# Designing a minibinder against a Yushanvirus GTP binding protein

The target is a GTP binding protein from Yushanvirus, or possibly one domain of it.

Target sequence: MQEEFRIIIAGSRGFNVEQDFQFMCGWLDHLLRNKVAQGCRIIIICGKARGGDAAGETYAKLRGYDIEYYEPQWNIVTPDGKRVTNRRAGMERNEDMGRVANAAAVIWDGTSRGSEHMMRFMQREKKPVRVWRYLEGTLHSL

The starting design is a minibinder of 64 residues: QDEEDERELARLPPEDQALIKRLARLMGFSPEQDKEPSPFGEKNEYRDALLFLFRAFKKRRAAQ

Computed backbone of the complex, before any changes:
């Protein structure tokens, strides 16, 4: 059986500059290079959110990696049939992702609370985290 | 190849070396990562990140 490596790719809204997206792909390739060389099955753990999670999904499709999706359950139906809004759905989704993942790669704009929660959860679980503190246009300096 | 690129990186102007190191830090890499085995299975994680960025630097400058 092939060894599996589950990595969360999370954070940020997506890239407005094509070169920054290509750099994200290079950054992720770099992070994963030994696991790929070892023959691991790479599984991208994807939260179903707008922006940065979509970039990670696109990356997985471009590389042919498997994807496991984790959607927030914003509306819960109680056992007695009542609908209740779950205001913790995003955090619970992040925690579910963190429990199954081996590591996380987080693209963080410095302000997103969801991305901050994801990286803090992984840190508390003593699981590897790499955070790209992303500022649009910074890579133009190269 | 890596040794050649590493020497070439060391010959860049100091401001360009500082830029590459600053970008490495923004992308989650730090010199401390090379003191212990990486949980990503890397042996020279920071050093290899600098080379990754250096190669991107050369490619962009060659395209100008």
């Amino acid at each position: 059986m092939q060894e599996e490596f589950r990595i969360i790719i999370a954070g940020s809204r997506g890239f407005n500059v094509e070169q920054d997206f290509q750099f994200m792909c290079g950054w992720l390739d770099h992070l994963l290079r030994n696991k790929v060389a070892q023959g691991c099955r790479i599984i991208i753990i994807c939260g179903k959110a707008r922006g940065g999670d979509a970039a990670g999904e696109t990356y997985a499709k471009l590389r042919g990696y498997d994807i496991e999706y984790y959607e927030p359950q914003w509306n819960i139906v109680t056992p007695d049939g009542k609908r209740v809004t779950n205001r913790r759905a995003g955090m619970e989704r992040n925690e579910d992702m963190g429990r199954v993942a081996n590591a996380a790669a987080v693209i963080w704009d410095g302000t997103s609370r969801g991305s901050e929660h994801m990286m803090r959860f992984m840190q508390r679980e003593k699981k590897p985290v790499r955070v790209w503190r992303y500022l649009e246009g910074t890579l133009h300096s190269l | 190849q890596d040794e050649e690129d590493e020497r070439e990186l060391a010959r860049l102007p100091p401001e360009d070396q500082a830029l590459i190191k600053r970008l490495a830090r923004l992308m989650g890499f730090s010199p401390e990562q090379d003191k212990e085995p990486s949980p990503f299975g890397e042996k020279n994680e920071y050093r290899d990140a600098l080379l990754f960025l250096f190669r991107a630097f050369k490619k962009r400058r060659a395209a100008q």

The site on the target combines a helical surface, including F23, W27, H30, L31, R33 and N34, with strand residues such as F5, A103 and R130 and a C-terminal stretch ending at L142. The binder meets it with its second helix, its fourth helix and loop residues between them. All structures and binding effects here are computed, not measured, and may be mistaken.

Each round makes one or more substitutions in the incumbent, the best design so far, and compares the result with it.

## Round 1: L19I+S38L+F40R

The L19I+S38L+F40R variant is predicted to bind the target worse. Binder F40 lies in a loop and rests among target F5, L31, A103, P128 and R130, whereas R40 finds no lasting partner. Binder L38 loses serine's faint contact with target R130, and I19, in the second helix, keeps target S141 but loses L142. Putting a charge into a largely nonpolar pocket is a plausible cause, although the substitutions are not tested separately. The starting design remains the incumbent.

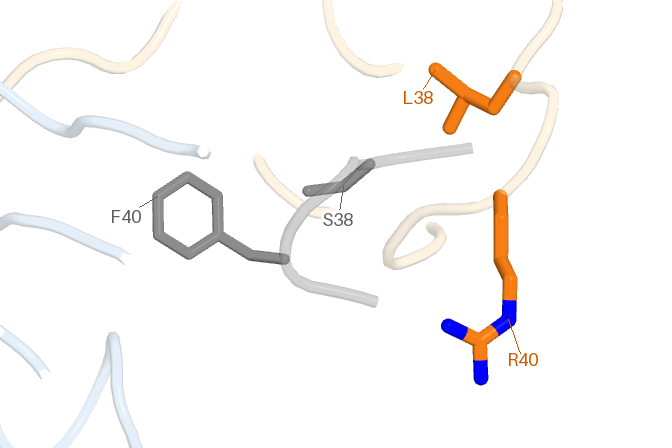
F40R and S38L, with the old binder laid onto the new pose, old side chains gray and new ones orange; target residues, blue in these close-ups, are too distant to be drawn here. Throughout, dashed lines are the polar contacts of just the one model drawn; the text follows the consensus of the predictions, so the two can differ.

## Round 2: F29L

According to the structural model, F29L greatly decreases binding to the target. The ring of binder loop residue F29 lies against target W27, H30 and L31, but leucine only grazes target R130. Nearby, binder M27 loses its backbone hydrogen bond to target W27. Hydrophobicity alone appears insufficient here, and the reach and flat face of the ring probably matter. F29 stays.

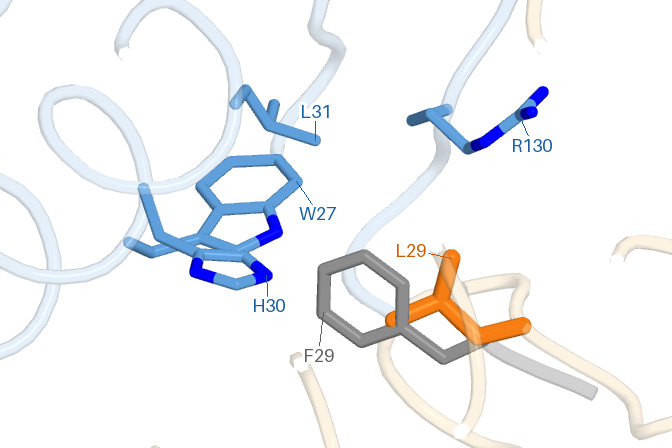
F29L with target W27, H30, L31 and R130.

## Round 3: F52M

Under the F52M variant, interaction with the target is expected to be essentially unaffected. In the binder's fourth helix, methionine covers target G26 and W27 just as phenylalanine does. Glycine leaves a shallow spot on a helix, which a flexible nonpolar chain can apparently fill as well as a ring. The incumbent is unchanged.

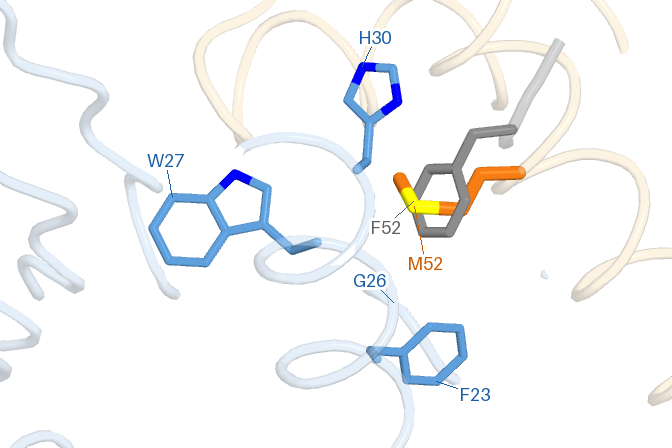
F52M with target F23, G26, W27 and H30.

## Round 4: P39E

With P39E, the binder may well bind the target more avidly, the model suggests. Proline in this binder loop contacts only target P128. Glutamate keeps that contact, reaches target F5 and forms a salt bridge with K35. Binder S38 also gains a hydrogen bond to target R130, while binder F40 trades target F5 for I7 and V129. The benefit could come from an acid near basic residues, from freeing the loop of proline's rigidity, or both. P39E enters the incumbent.

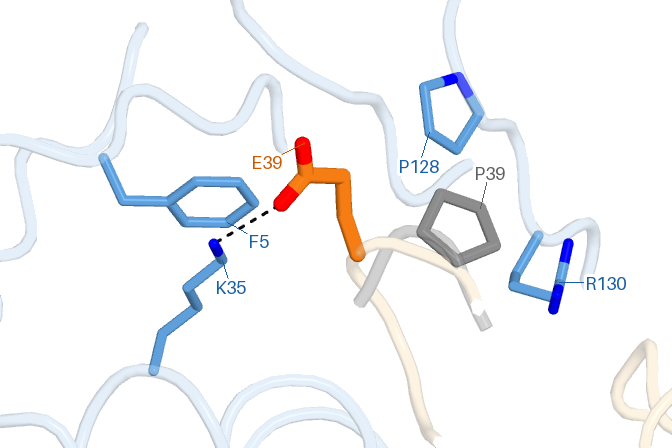
P39E with target F5, K35, P128 and R130.

## Round 5: S38D+E39G+A49F

If S38D+E39G+A49F is applied to the binder, predicted binding stays about flat. In the loop, binder D38 replaces a hydrogen bond to target R130 with a salt bridge, while G39 gives up the bridge to target K35. In the fourth helix, binder F49 adds target W27 to the H30 contact that alanine makes, but binder F52 loses W27. Gains and losses may cancel, and none of these substitutions is kept.

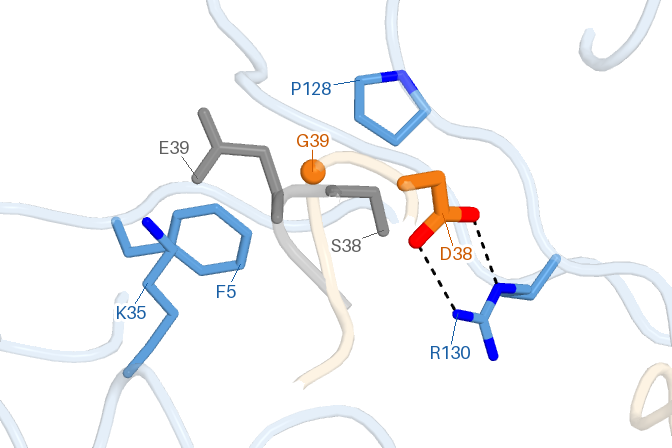
E39G and S38D with target F5, K35, P128 and R130.

## Round 6: E42N

In the model, E42N renders the binder stickier toward the target. The incumbent's loop residue E42 only brushes target N34. Asparagine hydrogen bonds to the backbone of target H30, L31 and N34 and lies against R33. Its amide can donate hydrogen bonds as well as accept them, which a charged glutamate cannot, and this likely suits the backbone near the end of the target helix.

Binder G41 and K43 also gain backbone hydrogen bonds, to target N34 and R33 respectively, and binder E39 now pairs with target R130. E42N is carried forward.

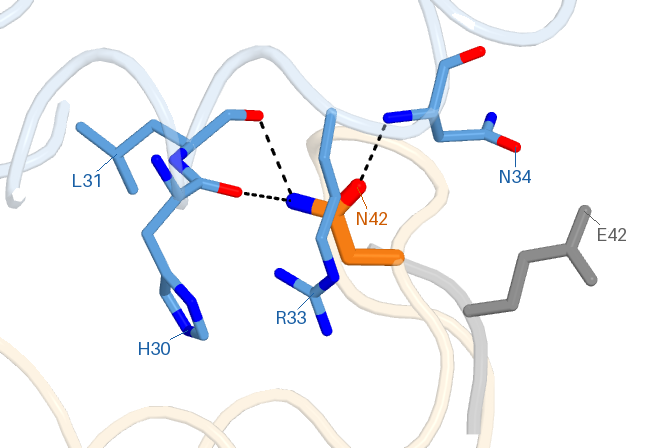
E42N with target H30, L31, R33 and N34.

## Round 7: L53A

The L53A variant is predicted to bind the target far worse. Binder L53, in the fourth helix, has only a marginal contact with target L142, so its direct contacts do not explain the size of the loss. With alanine, binder L19, L23 and A49 lose contacts with target S141, L142 and H30 respectively. The leucine may therefore brace the binder's helices in position. L53 is retained.

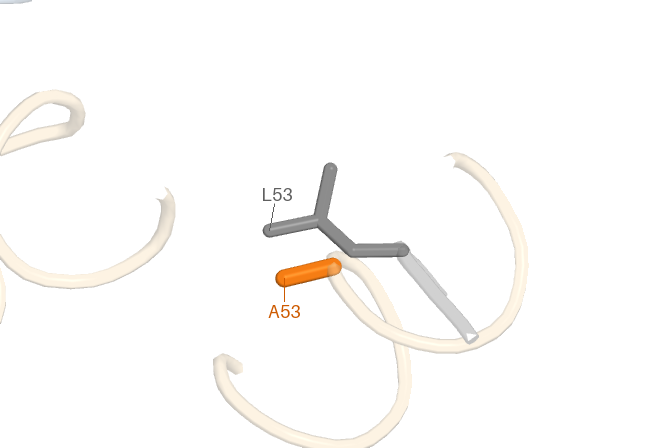
L53A, with no target residue near enough to be drawn.

## Round 8: R60H

According to the structural model, R60H leaves binding to the target much as it is. Binder R60, late in the fourth helix, rests on target L142, while the shorter histidine makes no persistent contact. That arginine contact seems to contribute little in this incumbent, which stays in place.

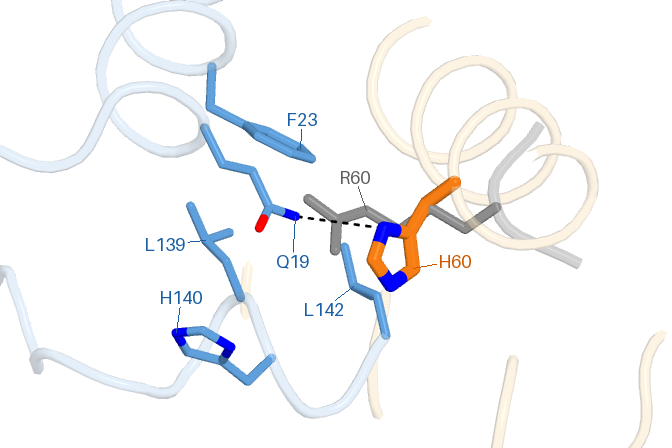
R60H with target Q19, F23, L139, H140 and L142.

## Round 9: E39D+K43R+E45F

Under the E39D+K43R+E45F variant, interaction with the target is predicted to be strongly disfavoured. Binder D39 preserves the contacts with target P128 and R130, and binder R43 keeps the backbone hydrogen bond to target R33. The clearest change is in the fourth helix, where binder E45 exchanges its salt bridge with target R130 for a phenylalanine lying against H30, L31 and R130. Crowding an arginine while removing its counter-charge could be costly, though the effect of E45F is not isolated. The variant is discarded.

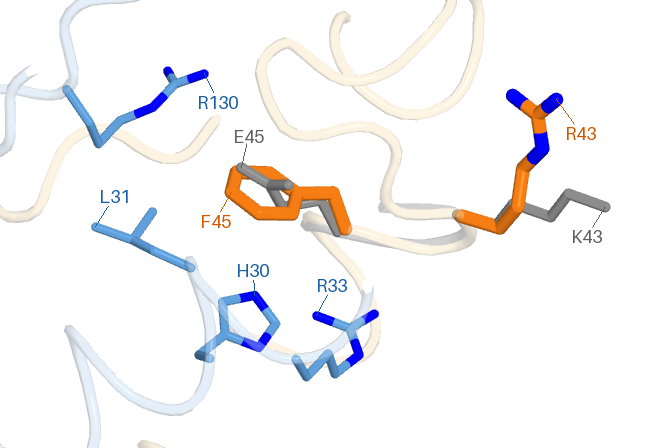
E45F and K43R with target H30, L31, R33 and R130.

## Round 10: R60M

With R60M, the binder is expected to bind the target about as before. Methionine keeps arginine's contact with target L142 and adds Q19 and F23, while binder F52 loses target F23. As with histidine, this incumbent seems indifferent to the exchange, and a wider set of contacts brings no clear predicted gain. R60 stays.

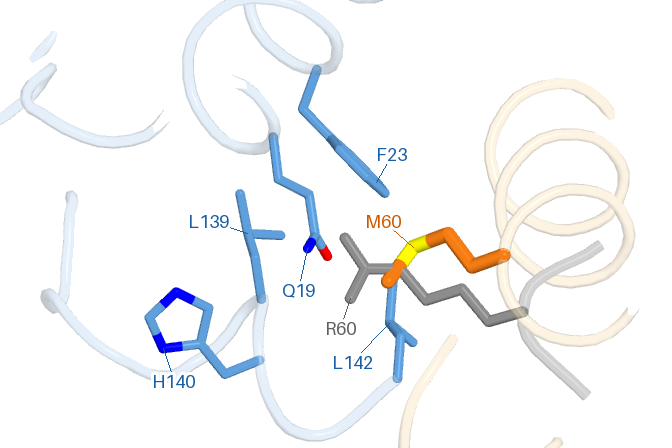
R60M with target Q19, F23, L139, H140 and L142.

## Round 11: N42S

If N42S is applied to the binder, predicted binding goes down. Serine barely reaches target N34, and asparagine's hydrogen bonds to the backbone of target H30, L31 and N34 disappear. Binder K43 loses its backbone bond to target R33, and binder E39 its salt bridge to R130. Together with the glutamate result, this suggests that the position needs the length and geometry of the amide, beyond mere polarity. N42 remains.

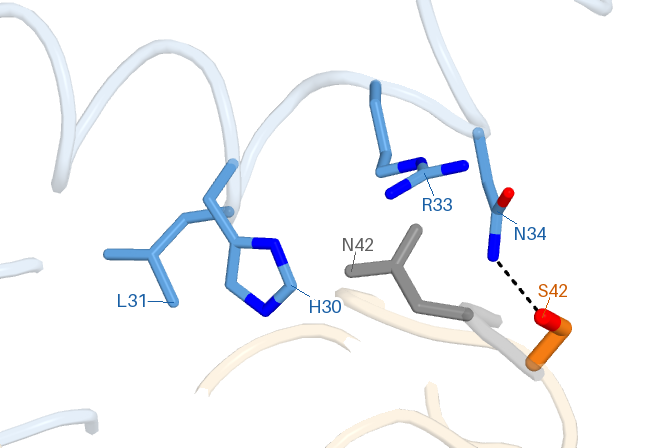
N42S with target H30, L31, R33 and N34.

## Round 12: F57V

F57V is predicted to make the binder stickier toward the target. In the fourth helix, binder F57 contacts target L142, whereas the smaller valine contacts both L142 and F23. Binder M27 also gains target F23, and binder E45 gains a salt bridge with target R33, although binder L19, F52 and R60 each lose a partner. Removing bulk may let the helix settle more comfortably against the target. F57V joins the incumbent.

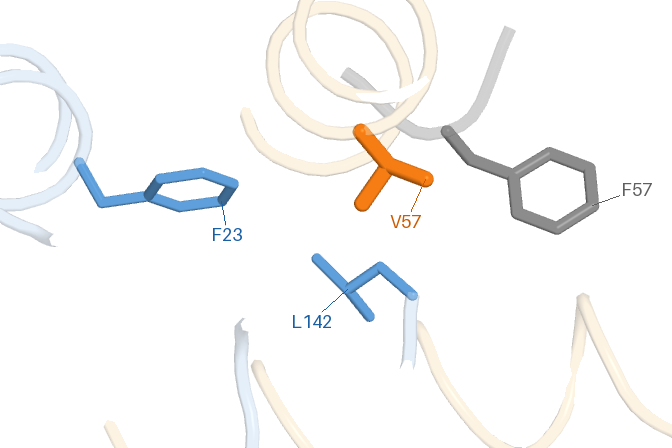
F57V with target F23 and L142.

## Round 13: K43E

The K43E variant is computed to bind the target about as well. Binder loop residue 43 hydrogen bonds to target R33 through its backbone, whether it carries lysine or glutamate. This probably explains why even a charge reversal makes little difference. The incumbent keeps K43.

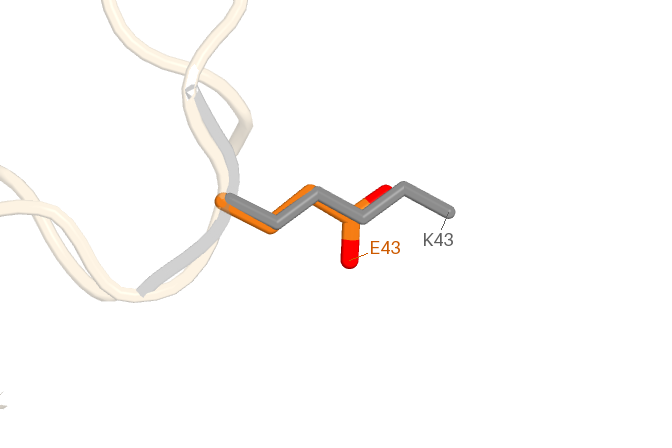
K43E, with no target residue near enough to be drawn.

## Round 14: L26E

According to the structural model, L26E has little effect on binding to the target. Binder L26, in the second helix, lies against target R133 and L135 and shares a backbone-to-backbone hydrogen bond with R133. Glutamate keeps that bond and the L135 contact, trading the packing against R133 for contact and a hydrogen bond with target T138. The backbone pairing may matter more than the side chain. The substitution is not adopted.

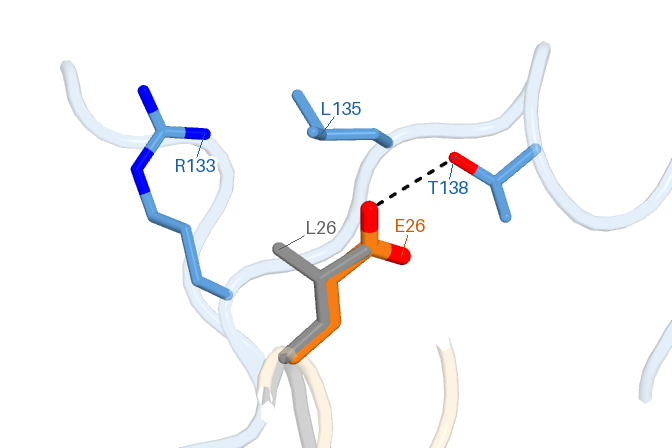
L26E with target R133, L135 and T138.

## Round 15: R60N

Under the R60N variant, interaction with the target is expected to be disfavoured. In the present incumbent, which carries V57, binder R60 hydrogen bonds to the backbone of target Q19 and L139, forms a salt bridge with D20 and lies against F23. Asparagine only skims target H140, and binder M27, L53 and V57 all lose target F23.

Histidine and methionine are tolerated in the earlier background, where arginine lacks these polar contacts. Its value may thus depend on its neighbours, although asparagine could simply be a poorer replacement. R60 is kept.

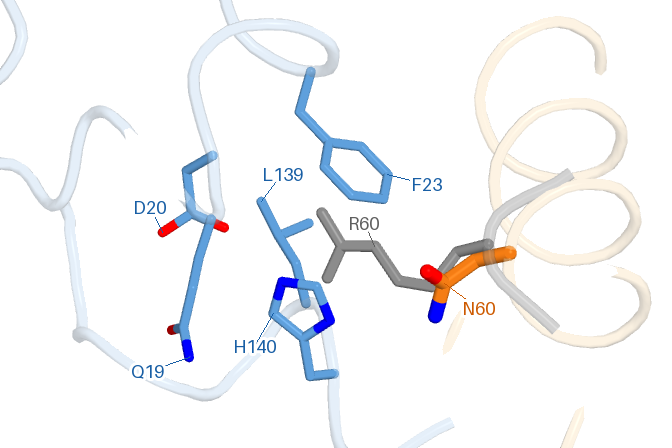
R60N with target Q19, D20, F23, L139 and H140.

## Round 16: K43L+F52M+A56L

With K43L+F52M+A56L, the modelled binder may well bind the target more avidly. Binder L43 keeps the backbone bond to target R33. In the fourth helix, binder M52 retains target G26 and H30 but loses W27, and binder L56 meets target F23 as alanine does. No new partner explains the gain. Leucine may cover F23 more fully, and F52M alone is neutral in round 3, but the credit belongs to the combination, which becomes the incumbent.

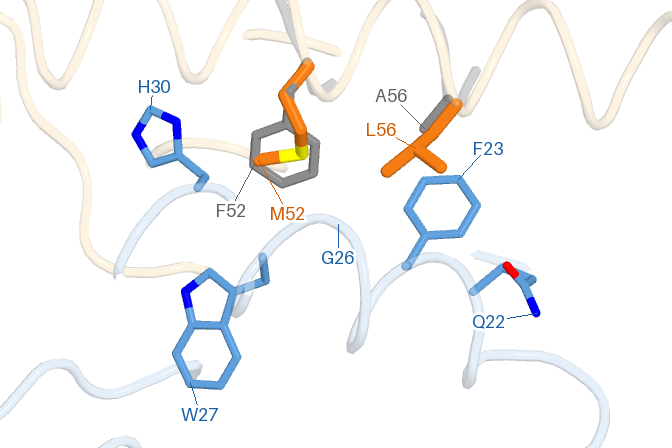
F52M and A56L with target Q22, F23, G26, W27 and H30.

## Round 17: L23R+F40Q+G41L

If L23R+F40Q+G41L is applied to the binder, predicted binding falls steeply. In the second helix, binder R23 keeps leucine's contact with target L139 and adds others, including hydrogen bonds to S141 and the backbone of T138 and L139. In the loop, however, binder Q40 retains only target P128 from phenylalanine's pocket. Binder L41 loses glycine's backbone bond to target N34, and binder N42 loses its bonds to target H30 and L31.

Emptying the pocket and replacing a flexible glycine could each dislodge the loop, and their effects cannot be separated. The incumbent stands.

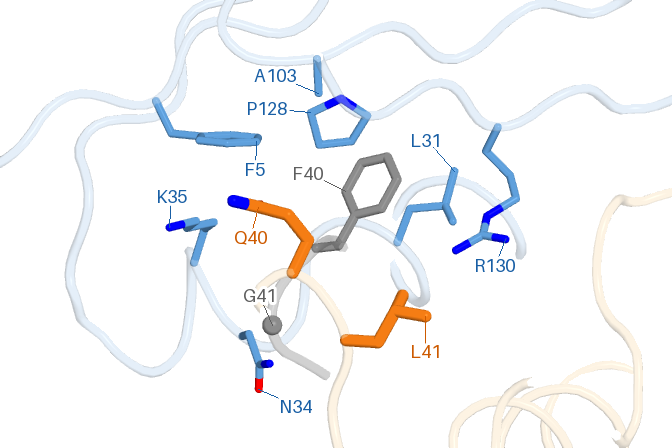
F40Q and G41L with target F5, L31, N34, K35, A103, P128 and R130.

## The final design

The best design overall is the round 16 variant, which carries P39E+E42N+K43L+F52M+A56L+F57V. It is predicted to bind far better than the starting design, and its interface is modelled with confidence.

Final sequence: QDEEDERELARLPPEDQALIKRLARLMGFSPEQDKEPSEFGNLNEYRDALLMLFRLVKKRRAAQ

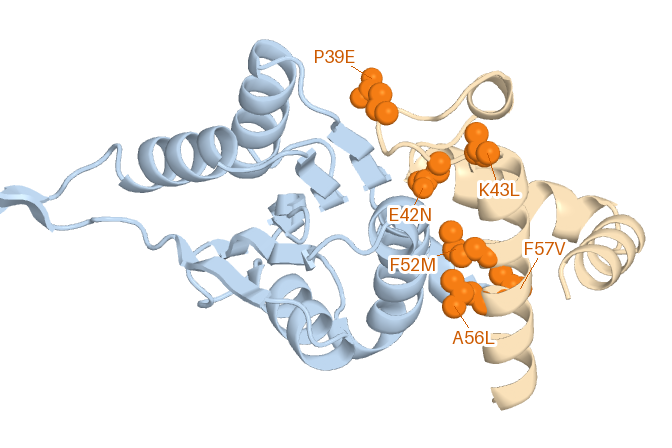
The final complex, with the target pale blue, the binder pale orange and side chains that differ from the start as orange spheres.

## What this target wants from a binder

The predictions favor a well-anchored loop. Binder position 29 prefers phenylalanine against target W27, H30 and L31, and position 42 prefers asparagine for bonding to the backbone of target H30, L31 and N34. Glutamate outperforms proline at binder position 39, though its salt bridges shift between designs and only the contact with target P128 remains in the final one. Binder F40 in the pocket around target F5, L31 and A103, G41 beside target N34, and E45 between target R33 and R130 also seem worth keeping, on the weaker evidence of combined substitutions.

Around target F23 and L142, the predictions favor aliphatic side chains on the binder's fourth helix: leucine at 53, valine at 57 and possibly leucine at 56. In that setting, arginine at 60 can reach target D20 and the nearby backbone. Binder position 52 accepts phenylalanine or methionine, and positions 26 and 43, which hydrogen bond through their backbones, tolerate a change of charge.

The changes to avoid, on these predictions, are shrinking binder F29, N42 or L53, shortening R60 to asparagine, and probably placing a polar side chain at 40 or a bulky nonpolar one at 41 or 45.